Researcher: Which surface does the binder cover? The target is a transcriptional repressor from Algiphilus, possibly just one domain of it.

Target sequence: MSKFASQASTGDHGGRAATAAIEAACDRRGVRLTPMRRAAYEEMLDHAAPISAYELLDRMQQSTGRRLAPPTVYRALEFLLDEGFVHRIESQNAFVVCEHPGERHESIYFVCRDCGASQEVHNTEVREALDAQAATLGFVPKRQVVEVYGSCAACAGAA

Starting binder: DLELDPRFYPFYDFFYEYLFNQNEKFRKLSPDKFFEMMHEMFKYHQQLRQNGQDDEDEDAELAAFNRMAQRFANQ

The predicted pose of the binder on its target:
């Protein structure tokens, strides 16, 4: 259940299912999952942990054998962020793939400040509370993301 | 109109780190010049997207980025 203690236990089947999900979402939305956008997403899936834009650039260059300009990575991440396929962990300035890309509009990320691990959670009560506050402002939420910083069970117990 | 979307703030460090590691002459780039370069680069890419020129030519993009970085390094 918790992902804090498990880092890379997924097989290729999970990665292929995630890629297929964003392909279907792109088709439904009429947006293009270009080869570069797909490559960036797949590299992030293979990493299975928060990854910085610089590390993503480095890994993509290794996998393609080509030099890439920083704007190439930026545009791929911009697309993936805009479509809700990835999320930026602000405290680490790093990116993670979303567990349910394209199907959920609310996410809570619990981020361990000690080891950098994160876990995505969905909770309708939090979403509804934020919706209620947004309504008092006349604001129409499109996507809700909450980050909660602390220590995971492993780090808190390791003292 | 020059104010950037806060979502782009994390990419300033990414671009700075890249330039700093790639070419010694960029290490002298003043913070103001770096900010100007970043603003011009993001504006350029926004214009390409608006014009439907969603360019996928990675070699051309690398060359354009290098030309821009060189221009700002010549202050």
């Amino acid at each position: 259940m918790s992902k804090f203690a498990s880092q890379a236990s997924t097989g290729d089947h999970g990665g292929r299912a995630a890629t297929a999900a964003i392909e279907a979402a792109c088709d439904r939305r009429g947006v293009r999952l270009t080869p570069m956008r797909r490559a960036a997403y797949e590299e992030m899936l293979d990493h299975a942990a928060p990854i910085s834009a610089y590390e993503l650039l480095d890994r993509m260059q290794q996998s393609t054998g080509r030099r890439l300009a920083p704007p190439t990575v930026y545009r791929a991440l911009e697309f993936l962020l805009d479509e809700g396929f990835v999320h930026r962990i602000e405290s680490q300035n790093a990116f993670v793939v979303c567990e349910h890309p394209g199907e959920r509009h609310e996410s809570i990320y619990f981020v361990c400040r000690d080891c950098g691990a994160s876990q995505e959670v969905h909770n309708t009560e939090v979403r509804e509370a934020l919706d209620a506050q947004a309504a008092t402002l006349g604001f129409v939420p499109k996507r809700q993301v909450v980050e909660v910083y602390g220590s995971c069970a492993a780090c808190a117990g390791a003292a | 109109d020059l104010e950037l979307d806060p979502r782009f703030y994390p990419f300033y460090d990414f671009f700075y780190e890249y330039l700093f590691n790639q070419n010694e002459k960029f290490r002298k780039l003043s913070p103001d010049k770096f900010f100007e370069m970043m603003h011009e680069m993001f504006k350029y890419h926004q214009q390409l997207r608006q014009n439907g020129q969603d360019d996928e030519d990675e070699d051309a993009e690398l060359a354009a980025f290098n030309r821009m970085a060189q221009r700002f390094a010549n202050q």

Modeller: It covers a mostly helical face. Target A53, Y54, L57, P70, P71, V73, Y74, L77 and F95 form a largely nonpolar patch, bordered by arginines and the acidic D82. No binder here has been made or assayed, so all structures and outcomes are computed.

Researcher: Binder F11, in helix 1, rests against target A53, Y74, L77 and F95. What does F11L do?

Modeller: Predicted affinity decreases sharply, and the variant has no reliable placement. Leucine is probably too small to span those residues.

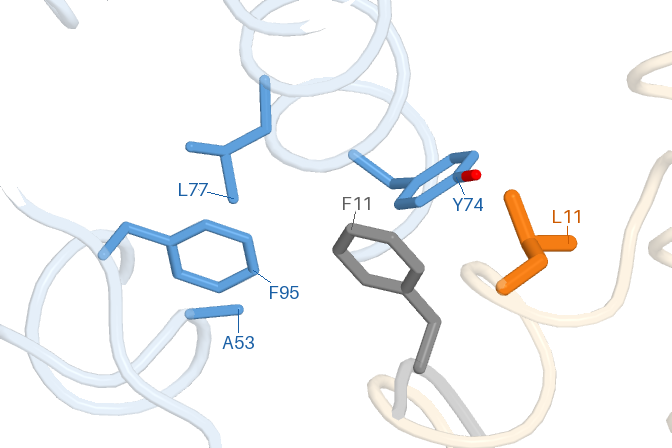
F11L near target A53, Y74, L77 and F95, with the old side chain gray, the new one orange and target residues blue. In every panel, a dashed line is a polar contact in that particular model; the discussion ignores those that don't recur across predictions.

Researcher: Binder P10, in the same helix, touches target R88, and its backbone hydrogen-bonds to N93. What about P10D?

Modeller: It is strongly disfavored by the calculation, with no dependable pose. Proline's rigid ring may hold the backbone in place for that bond.

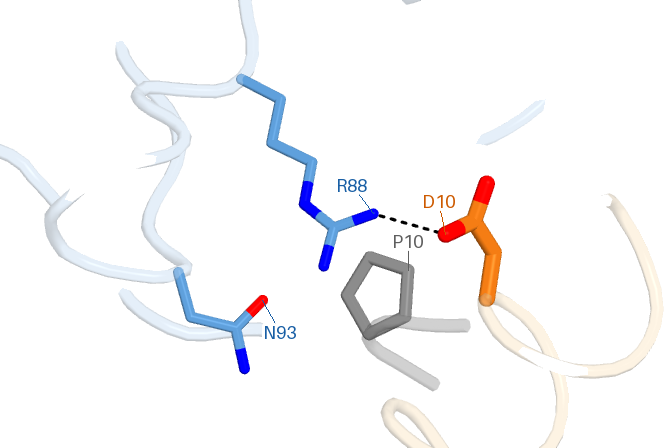
P10D beside target R88 and N93.

Researcher: R7Y changes a binder loop residue that forms a salt bridge with target D82.

Modeller: The variant is predicted to bind far worse, and its position is uncertain. Tyrosine lacks the positive charge that this acidic edge likely needs.

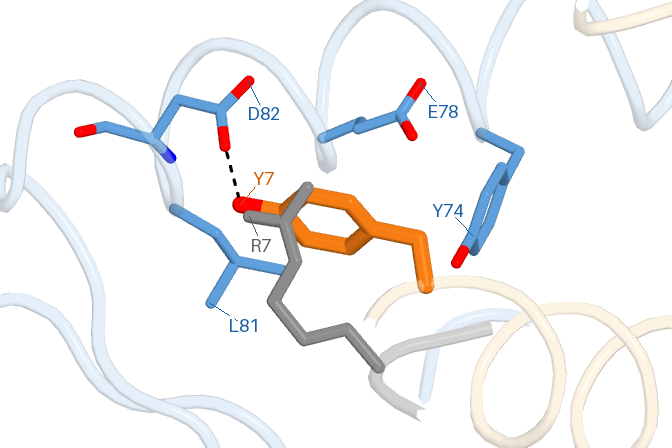
R7Y with target Y74, E78, L81 and D82.

Researcher: And R7S+E17R? That changes the same arginine, plus a helix 1 glutamate lying against target Y54.

Modeller: The pair is computed to be unfavorable, again without a trustworthy pose. Losing the salt bridge could explain it, but E17R may contribute.

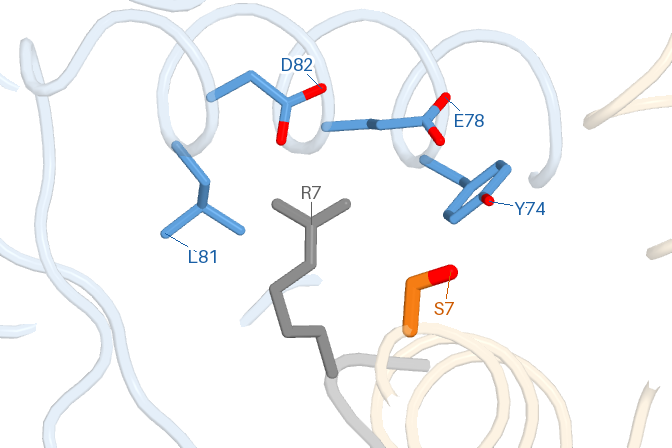
R7S, overlaid on the earlier design's pose, near target E78 and D82.

Researcher: Binder Y18, in helix 1, contacts target Y54, L57 and P70 and hydrogen-bonds to R67. How does Y18D fare?

Modeller: It is predicted to destabilize the complex greatly, leaving the arrangement unresolved. A short, charged side chain presumably suits this nonpolar surface poorly.

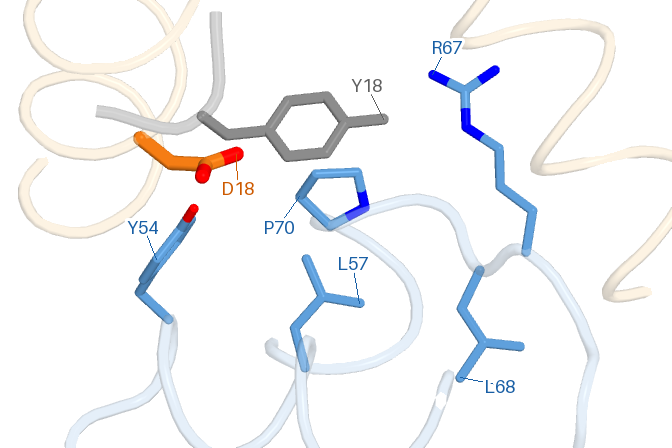
Y18D among target Y54, L57, R67 and P70.

Researcher: In F8R+F14K, the binder's loop residue F8 touches target Y74, while F14 in helix 1 covers A53, Y54, L57, P70 and V73.

Modeller: Predicted affinity decreases steeply, and no convincing pose emerges. Burying charge in the patch is probably costly, though the two mutations cannot be separated.

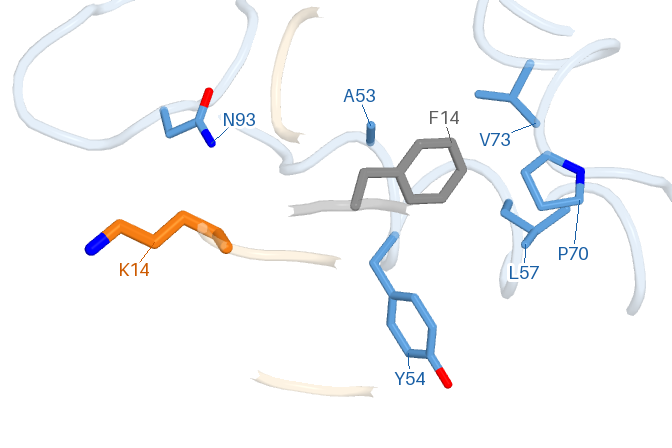
F14K, overlaid on the earlier design's pose, near target A53, Y54, L57, P70 and V73.

Researcher: Binder E58, in helix 3, lies against target M36 and L68. What happens with E58N?

Modeller: The calculation favors it, and it becomes the current lead. N58 still touches L68 and hydrogen-bonds to target T72 and the backbone of R67 and A69. A short amide, able to both donate and accept hydrogen bonds, seems well matched to this loop.

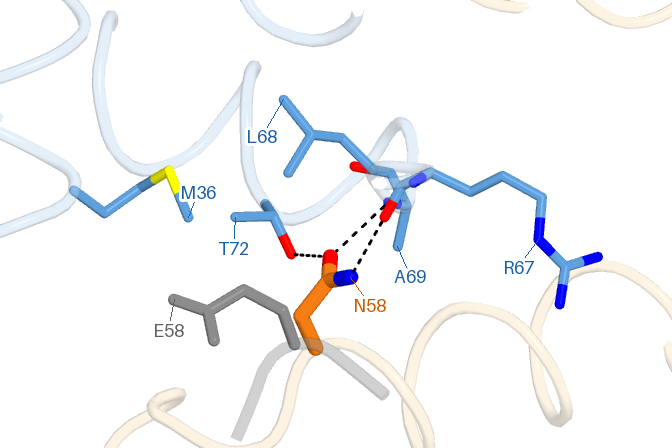
E58N with target M36, R67, L68, A69 and T72.

Researcher: What if that asparagine, with its bonds to the loop and T72, is changed by N58D?

Modeller: Binding is predicted to be much worse. D58 forms a salt bridge with target R66 instead. Aspartate is similar in size but cannot donate hydrogen bonds, which likely matters more than the new charge pair.

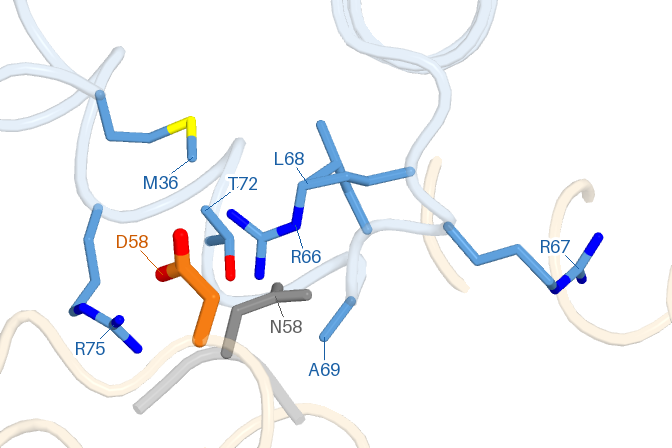
N58D with target R66, R67, A69 and T72.

Researcher: F14L+E61Y changes the binder's ring over the nonpolar patch and a helix 3 glutamate that bonds to target T72 and R75.

Modeller: This is computed to be highly unfavorable, with no credible placement. Tyrosine cannot keep the R75 salt bridge, but either mutation could be responsible.

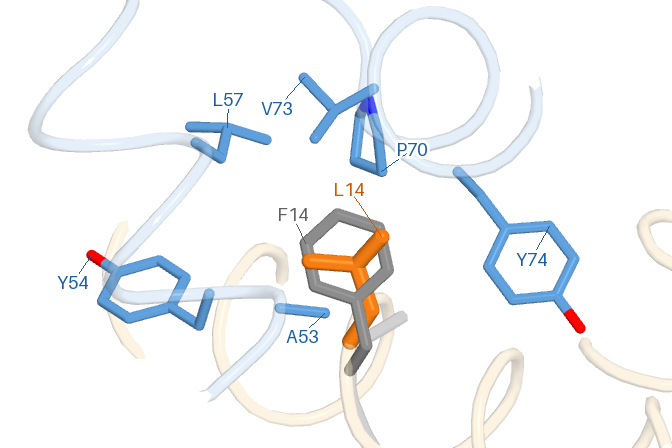
F14L near target A53, Y54, L57, P70, V73 and Y74.

Researcher: And F14L+H45L? Binder H45, in helix 2, touches target P71 and hydrogen-bonds to R75.

Modeller: Predicted affinity increases, so the current lead now carries both mutations along with E58N. L14 keeps phenylalanine's partners and adds target Y74, while L45 lies against Y74 and R75. Nonpolar cover around Y74 may help, though neither mutation earns the credit alone. Leucine is evidently tolerated at 14 here, which casts suspicion on E61Y in the previous variant.

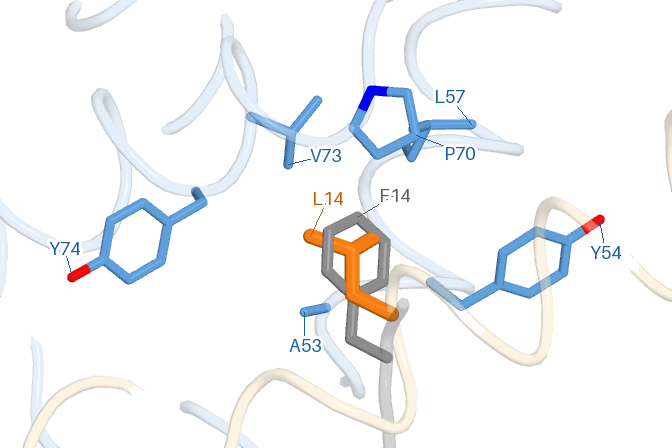
F14L with target A53, Y54, L57, P70, V73 and Y74.

Researcher: E61L+L62W alters binder helix 3, where E61 bonds to target T72 and R75, and L62 touches A69.

Modeller: The combination is predicted to destabilize the complex. L61 contacts target P71, T72 and R75, and W62 spreads over R67 to A69. That added contact may not repay the lost hydrogen bonds and salt bridge.

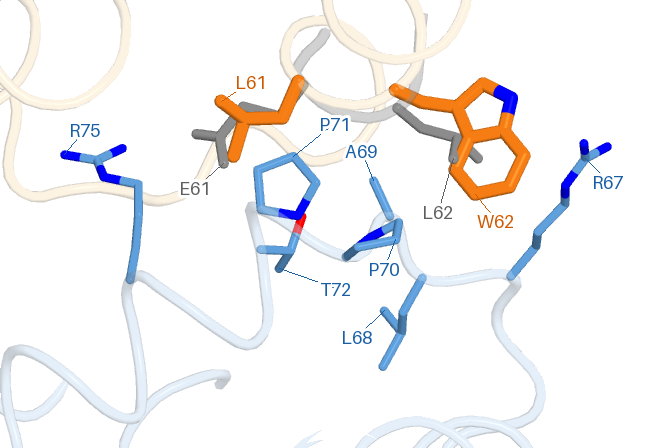
E61L+L62W along target R67 to T72, and R75.

Researcher: How does F11L behave in the current lead, where F11 reaches target L81 as well as A53, Y74, L77 and F95?

Modeller: It is predicted to bind worse. L11 retains only Y74, and binder F8 and P10 lose their links to target Y74 and N93, respectively. The large ring appears to seat this whole end of the binder.

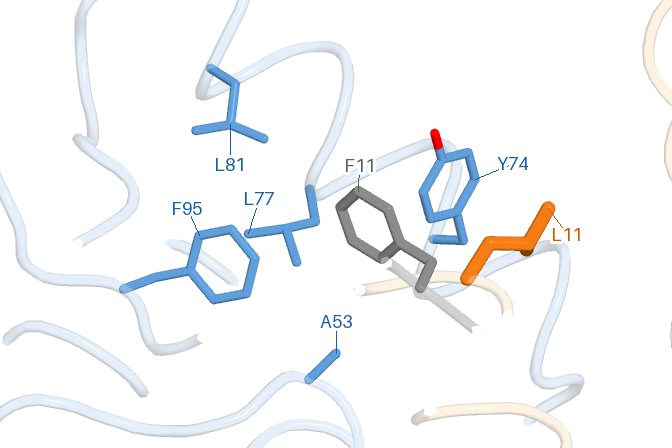
F11L with target A53, Y74, L77, L81 and F95.

Researcher: Binder R49, in helix 2, forms a salt bridge with target E78. What about R49K?

Modeller: Predicted affinity is essentially unchanged, and the current lead keeps arginine. Lysine makes the same bridge, so either positive side chain seems adequate.

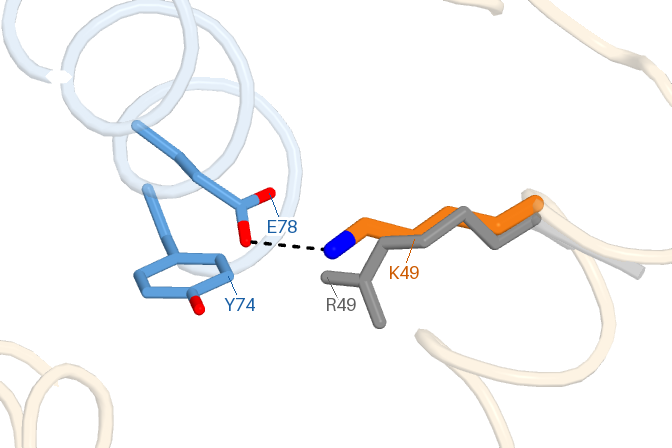
R49K near target Y74 and E78.

Researcher: What about F11L+L62W, combining the change at that ring with the one at the leucine touching target A69?

Modeller: The calculation disfavors it heavily. L11 again holds only target Y74, while W62 extends over R67 to P70. The drop exceeds that for F11L alone in this lead, suggesting that tryptophan adds a cost, which its contacts do not explain.

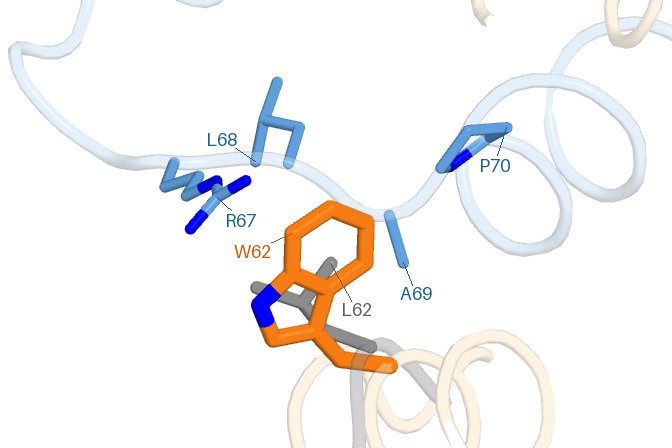
L62W with target R67, L68, A69 and P70.

Researcher: In E17I+E56Q, binder E17 touches target Y54. Binder loop residue E56 contacts M36 and T72, hydrogen-bonds to T34 and forms a salt bridge with R37.

Modeller: Predicted affinity decreases. I17 still meets Y54, but Q56 gives up those partners for target R75. Losing the charge is a plausible cause, although E56Q is not isolated.

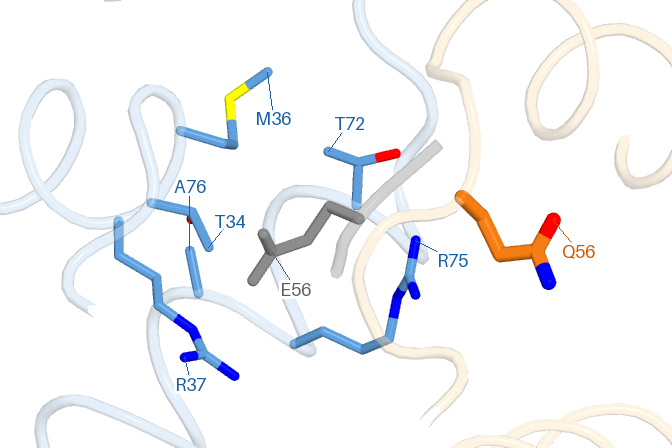
E56Q with target T34, M36, R37, T72 and R75.

Researcher: And L45R+N58F? Binder L45 lies against target Y74 and R75, and N58 bonds to the backbone of R67 and A69.

Modeller: It is predicted to destabilize the complex severely. R45 keeps those neighbors and gains a salt bridge with target E78, while F58 touches M36, R66 and L68. The backbone bonds vanish, as with aspartate, which may be the main cost, though R45 could share the blame.

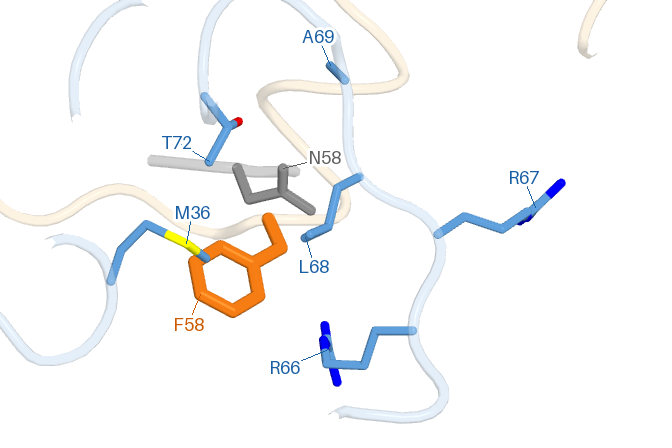
N58F with target M36, R66, R67, L68 and A69.

Researcher: Which design is best overall?

Modeller: The one carrying F14L+H45L+E58N. It has a confidently modelled interface and is predicted to bind far better than the start.

Final sequence: DLELDPRFYPFYDLFYEYLFNQNEKFRKLSPDKFFEMMHEMFKYLQQLRQNGQDDEDNDAELAAFNRMAQRFANQ

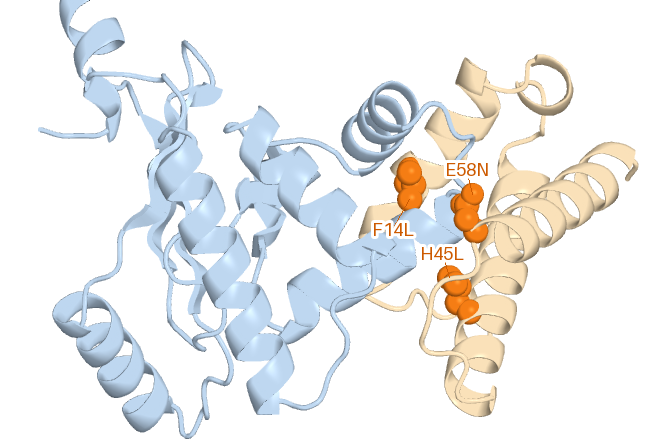
The final complex, with the target pale blue, the binder pale orange and side chains that differ from the start as orange spheres.

Researcher: What does this target want from a binder?

Modeller: The predictions favor nonpolar cover of the central patch, with the binder keeping rings at F11 and Y18, proline at 10, and leucines at 14 and 45, which are supported only as a pair. At position 58 they favor a small amide that can bond to the target's loop backbone.

Around the rim, they favor complementary charges: binder R7 facing target E78 and D82, arginine or lysine at 49 facing E78, and, on evidence from paired mutations, E56 facing R37 and E61 facing R75. They argue against shrinking F11, putting charge into the patch, adding bulk at 62, or trading the hydrogen bonds at 58 for a salt bridge or a larger side chain.